The target was the FeS cluster biogenesis domain-containing protein from Paenibacillus, possibly a single domain of it.

Target sequence: MMIQLTEAAEQKLKGKLSNSPGVIRLIHDSEGCGCVMSAVPGLEIIEQPGENDVALDTKASYPIYMSRNHEVFFEEALMLDLNSSGLHFRLSSTGQTYSTNVKLVDRRLKA

Starting antibody Fv, numbered sequentially along each chain: VH: DVQLQESGPSLVKPSQTLSLTCSVTGDSIFRGRWSWIRKFPGNRLEYMGYVQYGGTTKYNPSLKSRISITRDTSKNQYYLDLNSVTTEDTATYYCANYTLYYWGQGTLVTVSA VL: DIVLTQSPATLSVTPGNSVSLSCRASQSVNQFLHWYQQKSHESPRLLIKFADALMSGIPSRFSGSGSGTDFTLSINSVETEDFGMYFCQQRGTGPKTFGGGTKLEIK

This is the structural model for those sequences.
């Protein structure tokens, strides 16, 4: 799978990473009700990729991962931009927009 | 550094199954997606499909009823089976990683009576 | 399936001159378009990914441009080692597809 970041999205993620070591992970986050139909995409910063994480092909200067279990929820080629507010992200493909409110959660800071 | 090497017969009769092996060294096939590509006479390239973690696959729709890509992680090998071949399946077959950065040397398979 | 049309089919050039190779997609692939070189008796070699990102170890005389449906591979001051086949490849949507190739040959 592939992901292209706009310059704005790349710089925002790079800024969050440069504070401490870590990698980016794209997820398909199920809501607490356990309803897979309500799941939304999300971004995480984690310390290192897990056993089930695969690297996405990208020209970004830092690695971006996804869980193998989540690949079925996404198309092959993904685009990530800042949303209109600039606070969160827009995730899309050539055929659809998955979300305009993709949030970044830094898991490195939660004990 | 990753190396891929195709092996198998160079001649297959029509209606038979074309079977090839890709041997991978320098990386484990456990965590990746691993591809087969072929080049026809006249330099046309066709992406055939891949196998990935858990043995799941994705195939070019033009081949979907005839193609099977499998793997054996204990041997660090993956395989191509193409059923019911015709002379139109004569091509050079390549194995490659998912991003098509690492390629095998290619093996010519001729389908002929 | 996305059809990639490469032109010209053959391009004859004197070493030292510059050339441009065209790849056109039947529908938008954004920048998910990649360029390969294949010399005689060799496997394809990835030159440029994502339309314009030059791979490590590829000479700077190679460059790529384009987005959507129209893409160009440029070679500034062609060297004798550059002759061979050039293919574009897309991974934007549907099955991965390749262009028909451009043969770069000595004039």
């Amino acid at each position: 799978m592939m992901i292209q970041l706009t310059e704005a999205a790349e710089q925002k993620l790079k800024g969050k990473l440069s504070n401490s070591p870590g990698v980016i992970r794209l997820i398909h986050d199920s809501e607490g009700c356990g309803c897979v139909m309500s799941a939304v995409p999300g971004l995480e910063i984690i310390e290192q990729p897990g056993e089930n994480d695969v690297a996405l092909d990208t020209k970004a200067s830092y690695p971006i991962y996804m869980s193998r279990n989540h690949e079925v929820f996404f198309e092959e080629a993904l685009m990530l931009d800042l949303n209109s507010s600039g606070l969160h992200f827009r995730l899309s493909s050539t055929g659809q927009t998955y979300s305009t409110n993709v949030k970044l959660v830094d898991r490195r800071l939660k004990a | 550094d990753v190396q891929l090497q195709e092996s198998g017969p160079s001649l297959v009769k029509p209606s038979q199954t074309l079977s090839l092996t890709c041997s991978v060294t320098g990386d484990s096939i456990f965590r990746g997606r691993w591809s087969w590509i072929r080049k026809f006479p006249g330099n046309r390239l066709e992406y055939m499909g891949y196998v990935q973690y858990g043995g799941t696959t994705k195939y070019n729709p033009s081949l979907k009823s005839r193609i099977s890509i499998t793997r054996d992680t204990s041997k660090n090998q993956y395989y191509l089976d193409l059923n019911s071949v015709t002379t139109e399946d004569t091509a050079t077959y390549y194995c490659a990683n998912y991003t098509l950065y690492y390629w095998g040397q290619g093996t010519l398979v001729t389908v002929s009576a | 399936d996305i059809v990639l049309t490469q032109s010209p089919a053959t391009l004859s050039v004197t070493p030292g001159n510059s050339v441009s190779l065209s790849c056109r997609a039947s529908q938008s692939v954004n920048q998910f378009l990649h360029w390969y070189q294949q010399k005689s008796h060799e496997s394809p070699r990835l030159l440029i990914k994502f339309a314009d990102a030059l791979m490590s170890g590829i000479p700077s005389r190679f460059s790529g441009s384009g987005s959507g449906t129209d893409f160009t591979l440029s070679i500034n001051s062609v060297e004798t080692e550059d002759f061979g086949m050039y293919f574009c490849q897309q991974r934007g949507t549907g099955p991965k597809t390749f262009g028909g190739g451009t043969k770069l040959e000595i004039k």

Every structure and outcome here was computed, so each verdict reflects a predicted interface and none was measured at the bench.

The first mutant, heavy G32P, made no real difference to predicted binding. Proline restricts the backbone where glycine leaves it free, but with either residue in CDR-H1 the antibody had no reliable placement on the target. The starting design remained the running best.

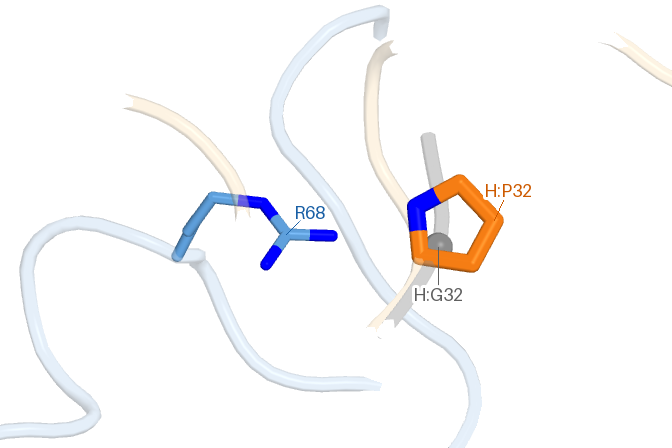
Heavy G32P beside target R68, with the old side chain in gray, the new one in orange and target residues in blue. The close-ups each come from a single predicted structure, whose polar contacts are dashed; the description keeps to bonds found in a majority of the models.

Light D52W was predicted to bind more weakly and was dropped. It replaced a small acid in CDR-L2 with a bulky aromatic ring. Neither complex was modelled with confidence, so the loss could not be traced to a contact.

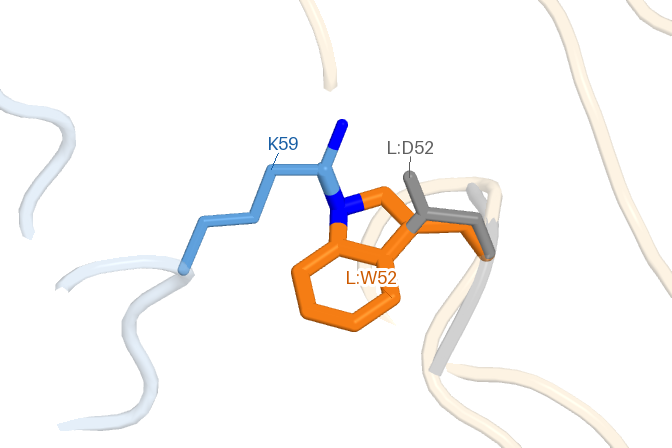
Light D52W near target K59, with the old binder overlaid on the new pose.

Light F50R, in the same loop, was also a predicted loss and was discarded. A flat hydrophobic ring gave way to a flexible, positively charged side chain, but the docking stayed too uncertain to show why that mattered.

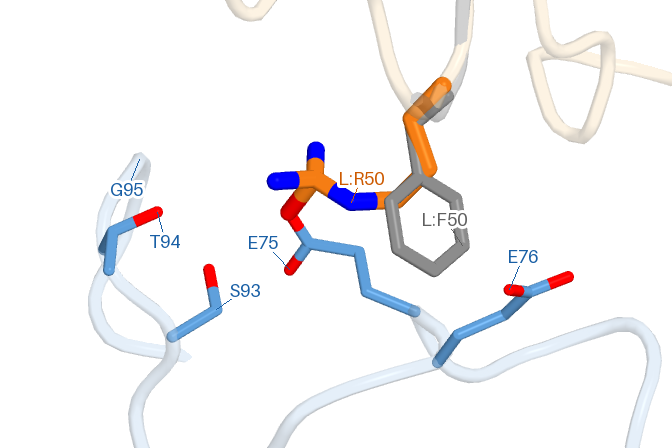
Light F50R with target E75, E76 and S93 to G95, the old binder superposed on the new pose.

Together, heavy Y53P and light Q31R were predicted to destabilize the complex. One removed an aromatic ring from CDR-H2 and the other added positive charge to CDR-L1. Without a settled pose neither could be singled out, and both were left behind.

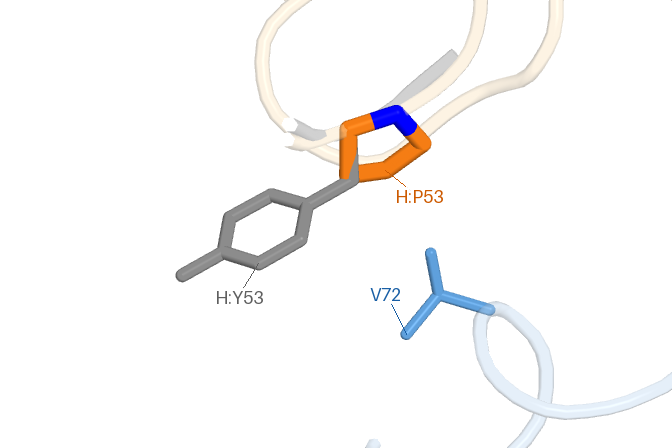
Heavy Y53P near target V72, with the old binder laid over the new pose.

Heavy R31Y left predicted binding about where it was. Exchanging one large CDR-H1 side chain for another produced no dependable interface, and the starting design still stood.

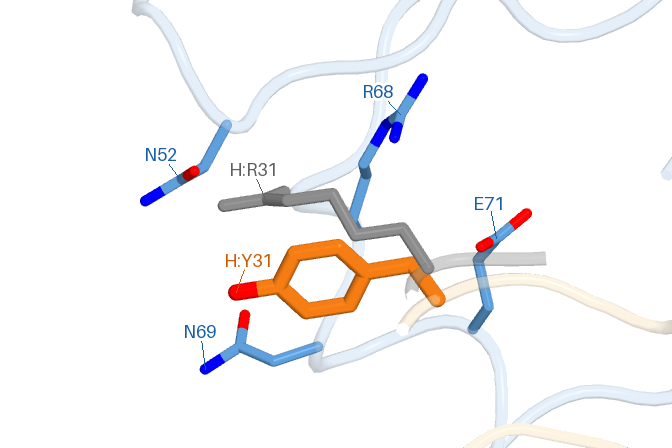
Heavy R31Y among target N52, R68, N69 and E71, with the old binder overlaid on the new pose.

The mutant combining heavy R31S and heavy Q52L was predicted to bind more tightly and became the running best. The antibody now had a credible pose, with heavy S31 resting against R68 on a target helix and heavy L52, in CDR-H2, just grazing target V72. A small neutral residue may have approached R68 more easily than another arginine or a bulky tyrosine, although the two edits could not be credited separately.

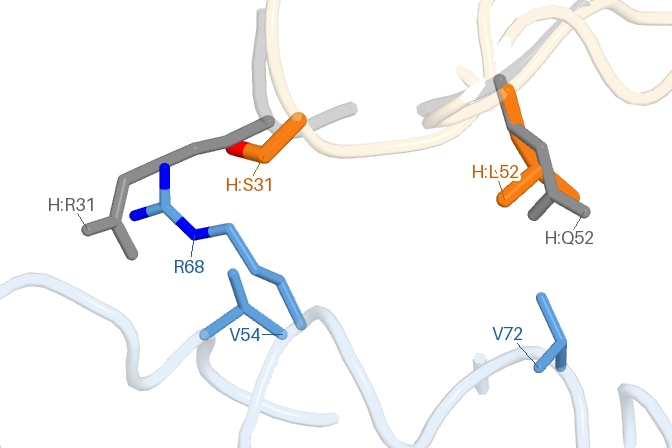
Heavy R31S and heavy Q52L with target V54, R68 and V72, the old binder superposed on the new pose.

Light Q31D brought a predicted gain and was carried forward. The glutamine had hydrogen-bonded to target Q4 and K59. Aspartate kept the bond to Q4 and formed a salt bridge with K59, so charge pairing was the likely benefit. Elsewhere, light F50 settled against target Q4, heavy Y53 met target R68, and heavy K58 paired with target E76.

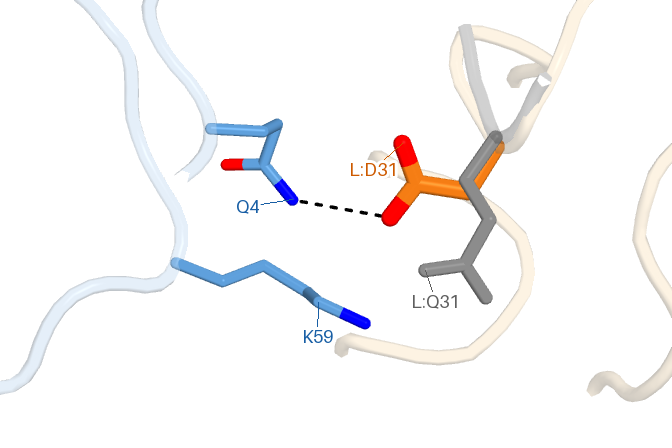
Light Q31D with target Q4 and K59.

With heavy F30M, predicted binding was essentially unchanged. The CDR-H1 phenylalanine had lain against target R68, whereas methionine only brushed it, suggesting that this packing contributed little. The edit was not retained.

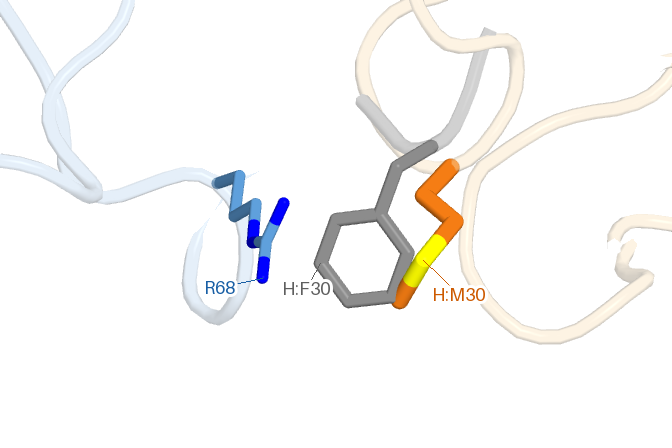
Heavy F30M next to target R68.

Heavy K58Y with heavy T99N gave neither a predicted gain nor a loss. In CDR-H2, tyrosine gave up the lysine's salt bridge to target E76 and found no lasting partner. In CDR-H3, asparagine traded the threonine's packing on target D57 for a hydrogen bond to the backbone of target M1. Heavy G32 and R33 picked up contacts with target E71, F74 and E76, while heavy Y53 let go of target R68 and N69, and heavy Y98 of target E76. These changes may have cancelled out, and the running best stayed as it was.

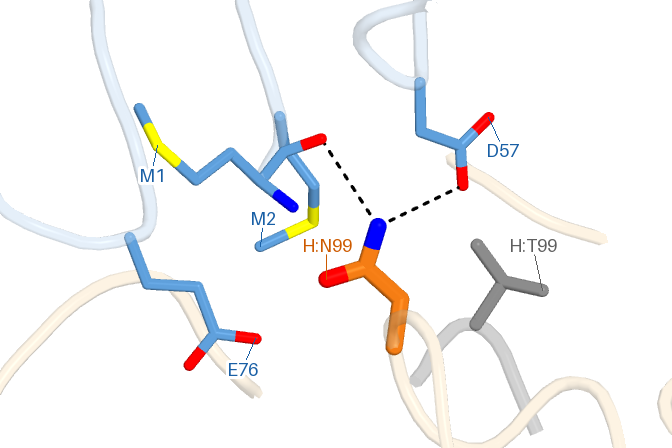
Heavy T99N with target M1, M2, D57 and E76.

Heavy Y50D was predicted to stabilize the complex and was kept. The CDR-H2 tyrosine had packed against target E76 and hydrogen-bonded to it, while aspartate put a like charge nearby, so the local contacts did not explain the gain. Removing the ring may have helped indirectly, because heavy R33 now formed a salt bridge with E76, leaving target M1 and E71. Heavy Y98 also bonded to the backbone of target M1, light D31 packed against target Q4, and heavy F30 came off target R68.

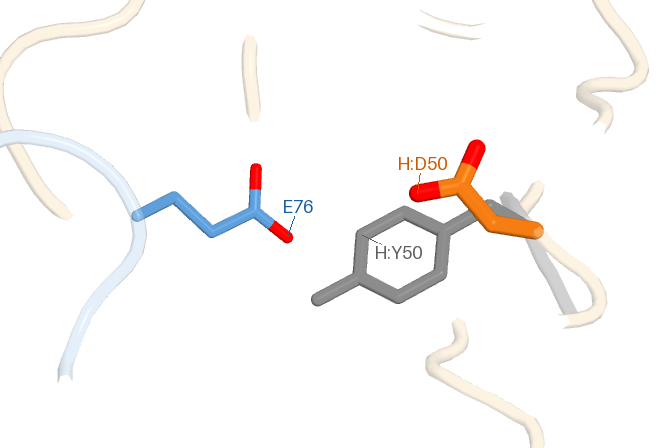
Heavy Y50D beside target E76.

Light F32S caused a large predicted loss and was rejected. This CDR-L1 phenylalanine had covered target M2, Q4, A77 and M79, a mostly hydrophobic patch on the strands. With serine, the complex no longer had a trustworthy pose. A small polar side chain presumably could not bury that surface, which pointed to the ring as an anchor for the interface.

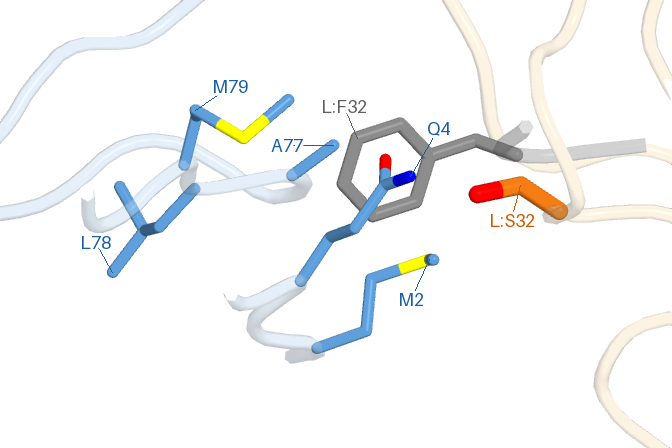
Light F32S with target M2, Q4, A77, L78 and M79.

Heavy Y98L was predicted to bind more tightly and took over as the running best. The CDR-H3 tyrosine had packed on target M1 and hydrogen-bonded to its backbone and to target E76, yet leucine made no persistent contact. Heavy Y101, meanwhile, gained packing and a hydrogen bond with target D57. The smaller side chain may have let the loop settle differently, since nothing at the edited position itself accounted for the improvement.

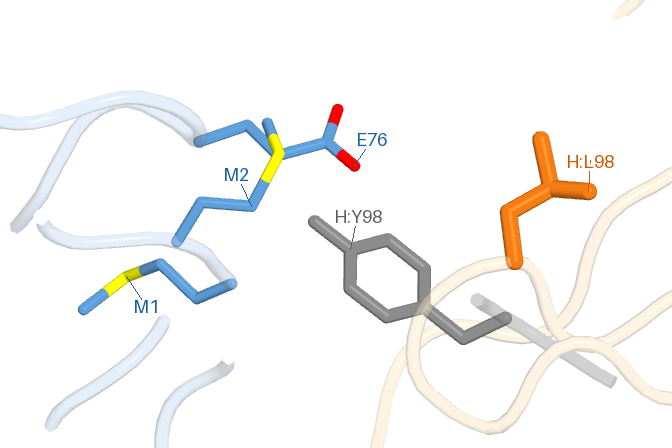
Heavy Y98L near target M1, M2 and E76.

A predicted gain followed light G92I, which joined the running best. The CDR-L3 glycine had reached T94, on a target loop, through a backbone hydrogen bond. Isoleucine packed against that threonine instead, while neighboring light T93 lost its own packing there. The branched hydrocarbon probably covered the threonine's nonpolar surface well enough to outweigh both losses.

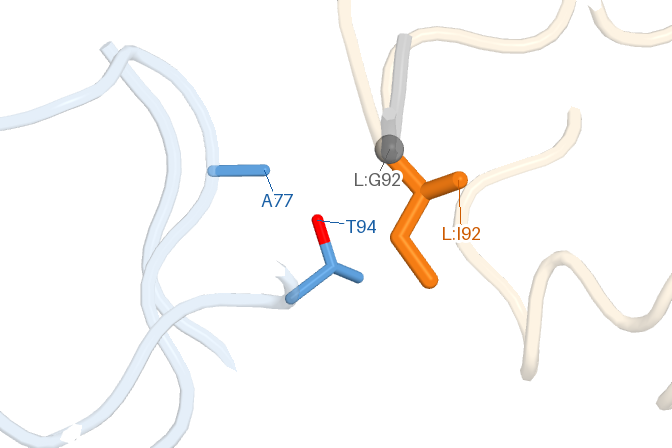
Light G92I with target A77 and T94.

Heavy Y53F had no appreciable effect on predicted binding, so tyrosine stayed. Both rings lay against target N69, and phenylalanine also reached target R68. The hydroxyl appeared dispensable in this setting.

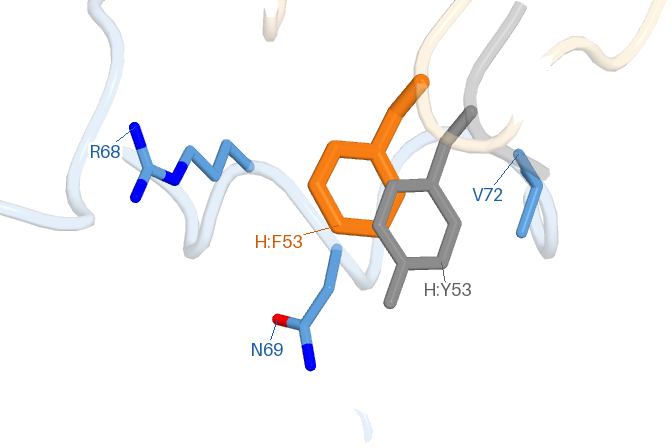
Heavy Y53F with target R68, N69 and V72.

Heavy F30T and heavy L98S together were predicted to stabilize the complex, and both were adopted. Heavy F30 had by then no stable contact, whereas threonine at that position made a backbone hydrogen bond with target R68. Heavy S98, like the leucine before it, held no steady partner. Heavy Y53 gained packing on target V54 and R68 and a backbone hydrogen bond with target E71. Heavy S31 left R68, heavy R33 lost its packing on target E76, and heavy D50 was no longer close to that acid. A better fit against the helix and less repulsion could both have helped, but the share of each edit was unresolved.

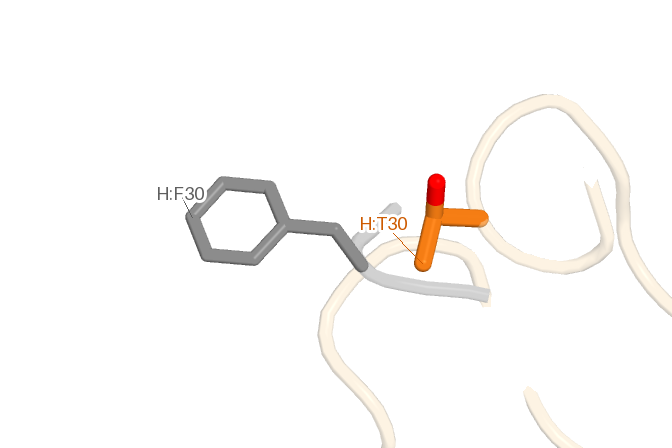
Heavy F30T, with no target residue near enough to be drawn.

Light T93L was neutral for predicted binding and was not kept. Threonine and leucine alike only skimmed target T94, so the extra hydrophobic bulk in CDR-L3 apparently had little to cover.

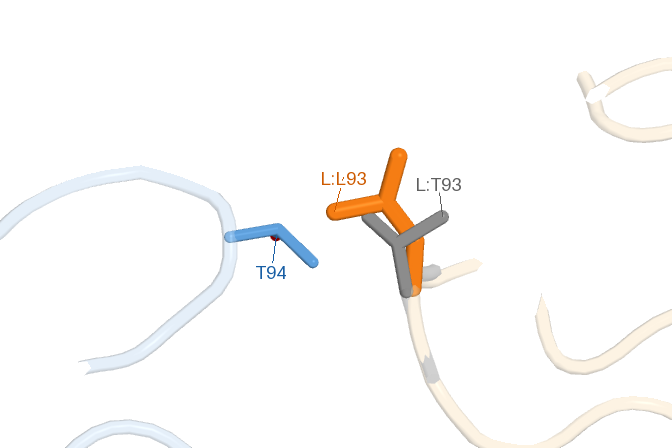
Light T93L beside target T94.

The best design overall was therefore the mutant carrying heavy F30T, R31S, Y50D, Q52L and Y98S (by way of leucine), with light Q31D and G92I. It had a confidently modelled interface and was predicted to bind far more tightly than the starting design.

Its sequence was: VH: DVQLQESGPSLVKPSQTLSLTCSVTGDSITSGRWSWIRKFPGNRLEYMGDVLYGGTTKYNPSLKSRISITRDTSKNQYYLDLNSVTTEDTATYYCANSTLYYWGQGTLVTVSA VL: DIVLTQSPATLSVTPGNSVSLSCRASQSVNDFLHWYQQKSHESPRLLIKFADALMSGIPSRFSGSGSGTDFTLSINSVETEDFGMYFCQQRITGPKTFGGGTKLEIK

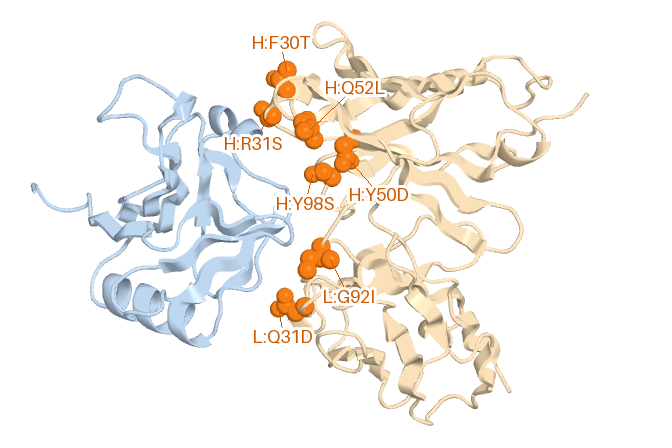
The whole final complex, with the target in pale blue, the binder in pale orange and side chains that differ from the start as orange spheres.

Taken together, the predictions favored aromatic cover for the target's strands, with complementary charges around it. Light F32 over target M2, Q4, A77 and M79 had the clearest support. Light F50 lay across target M2, Q4 and the D57 to K59 loop, light R91 added packing on target M2, and the hydrophobic light I92 suited target T94. Target K59 was met by the acids light D31 and D52 and by packing from light A53, while target D57 paired with the framework residue light K49.

On the heavy chain, the predictions favored basic residues facing the target's acids. In the final model heavy R33 bridged to target E71 and E76 and packed on target M1, and heavy K58 also paired with E76, although its replacement was tolerated alongside heavy T99N. An aromatic ring at heavy 53 lay against target V54, R68 and E71, and backbone hydrogen bonds involving heavy T30, Y53 and G54 held the helix. Smaller residues than the originals were favored at heavy 50 and 98 and, in paired edits, at heavy 30 and 31, even where that meant giving up direct contacts.

The predictions argued most strongly against a small polar residue at light 32. They also disfavored arginine at light 50 and tryptophan at light 52, though those were tested before any pose was established. The same caution applied to heavy P53 with light R31, a pair that would remove the ring from the helix and put a positive charge beside target K59.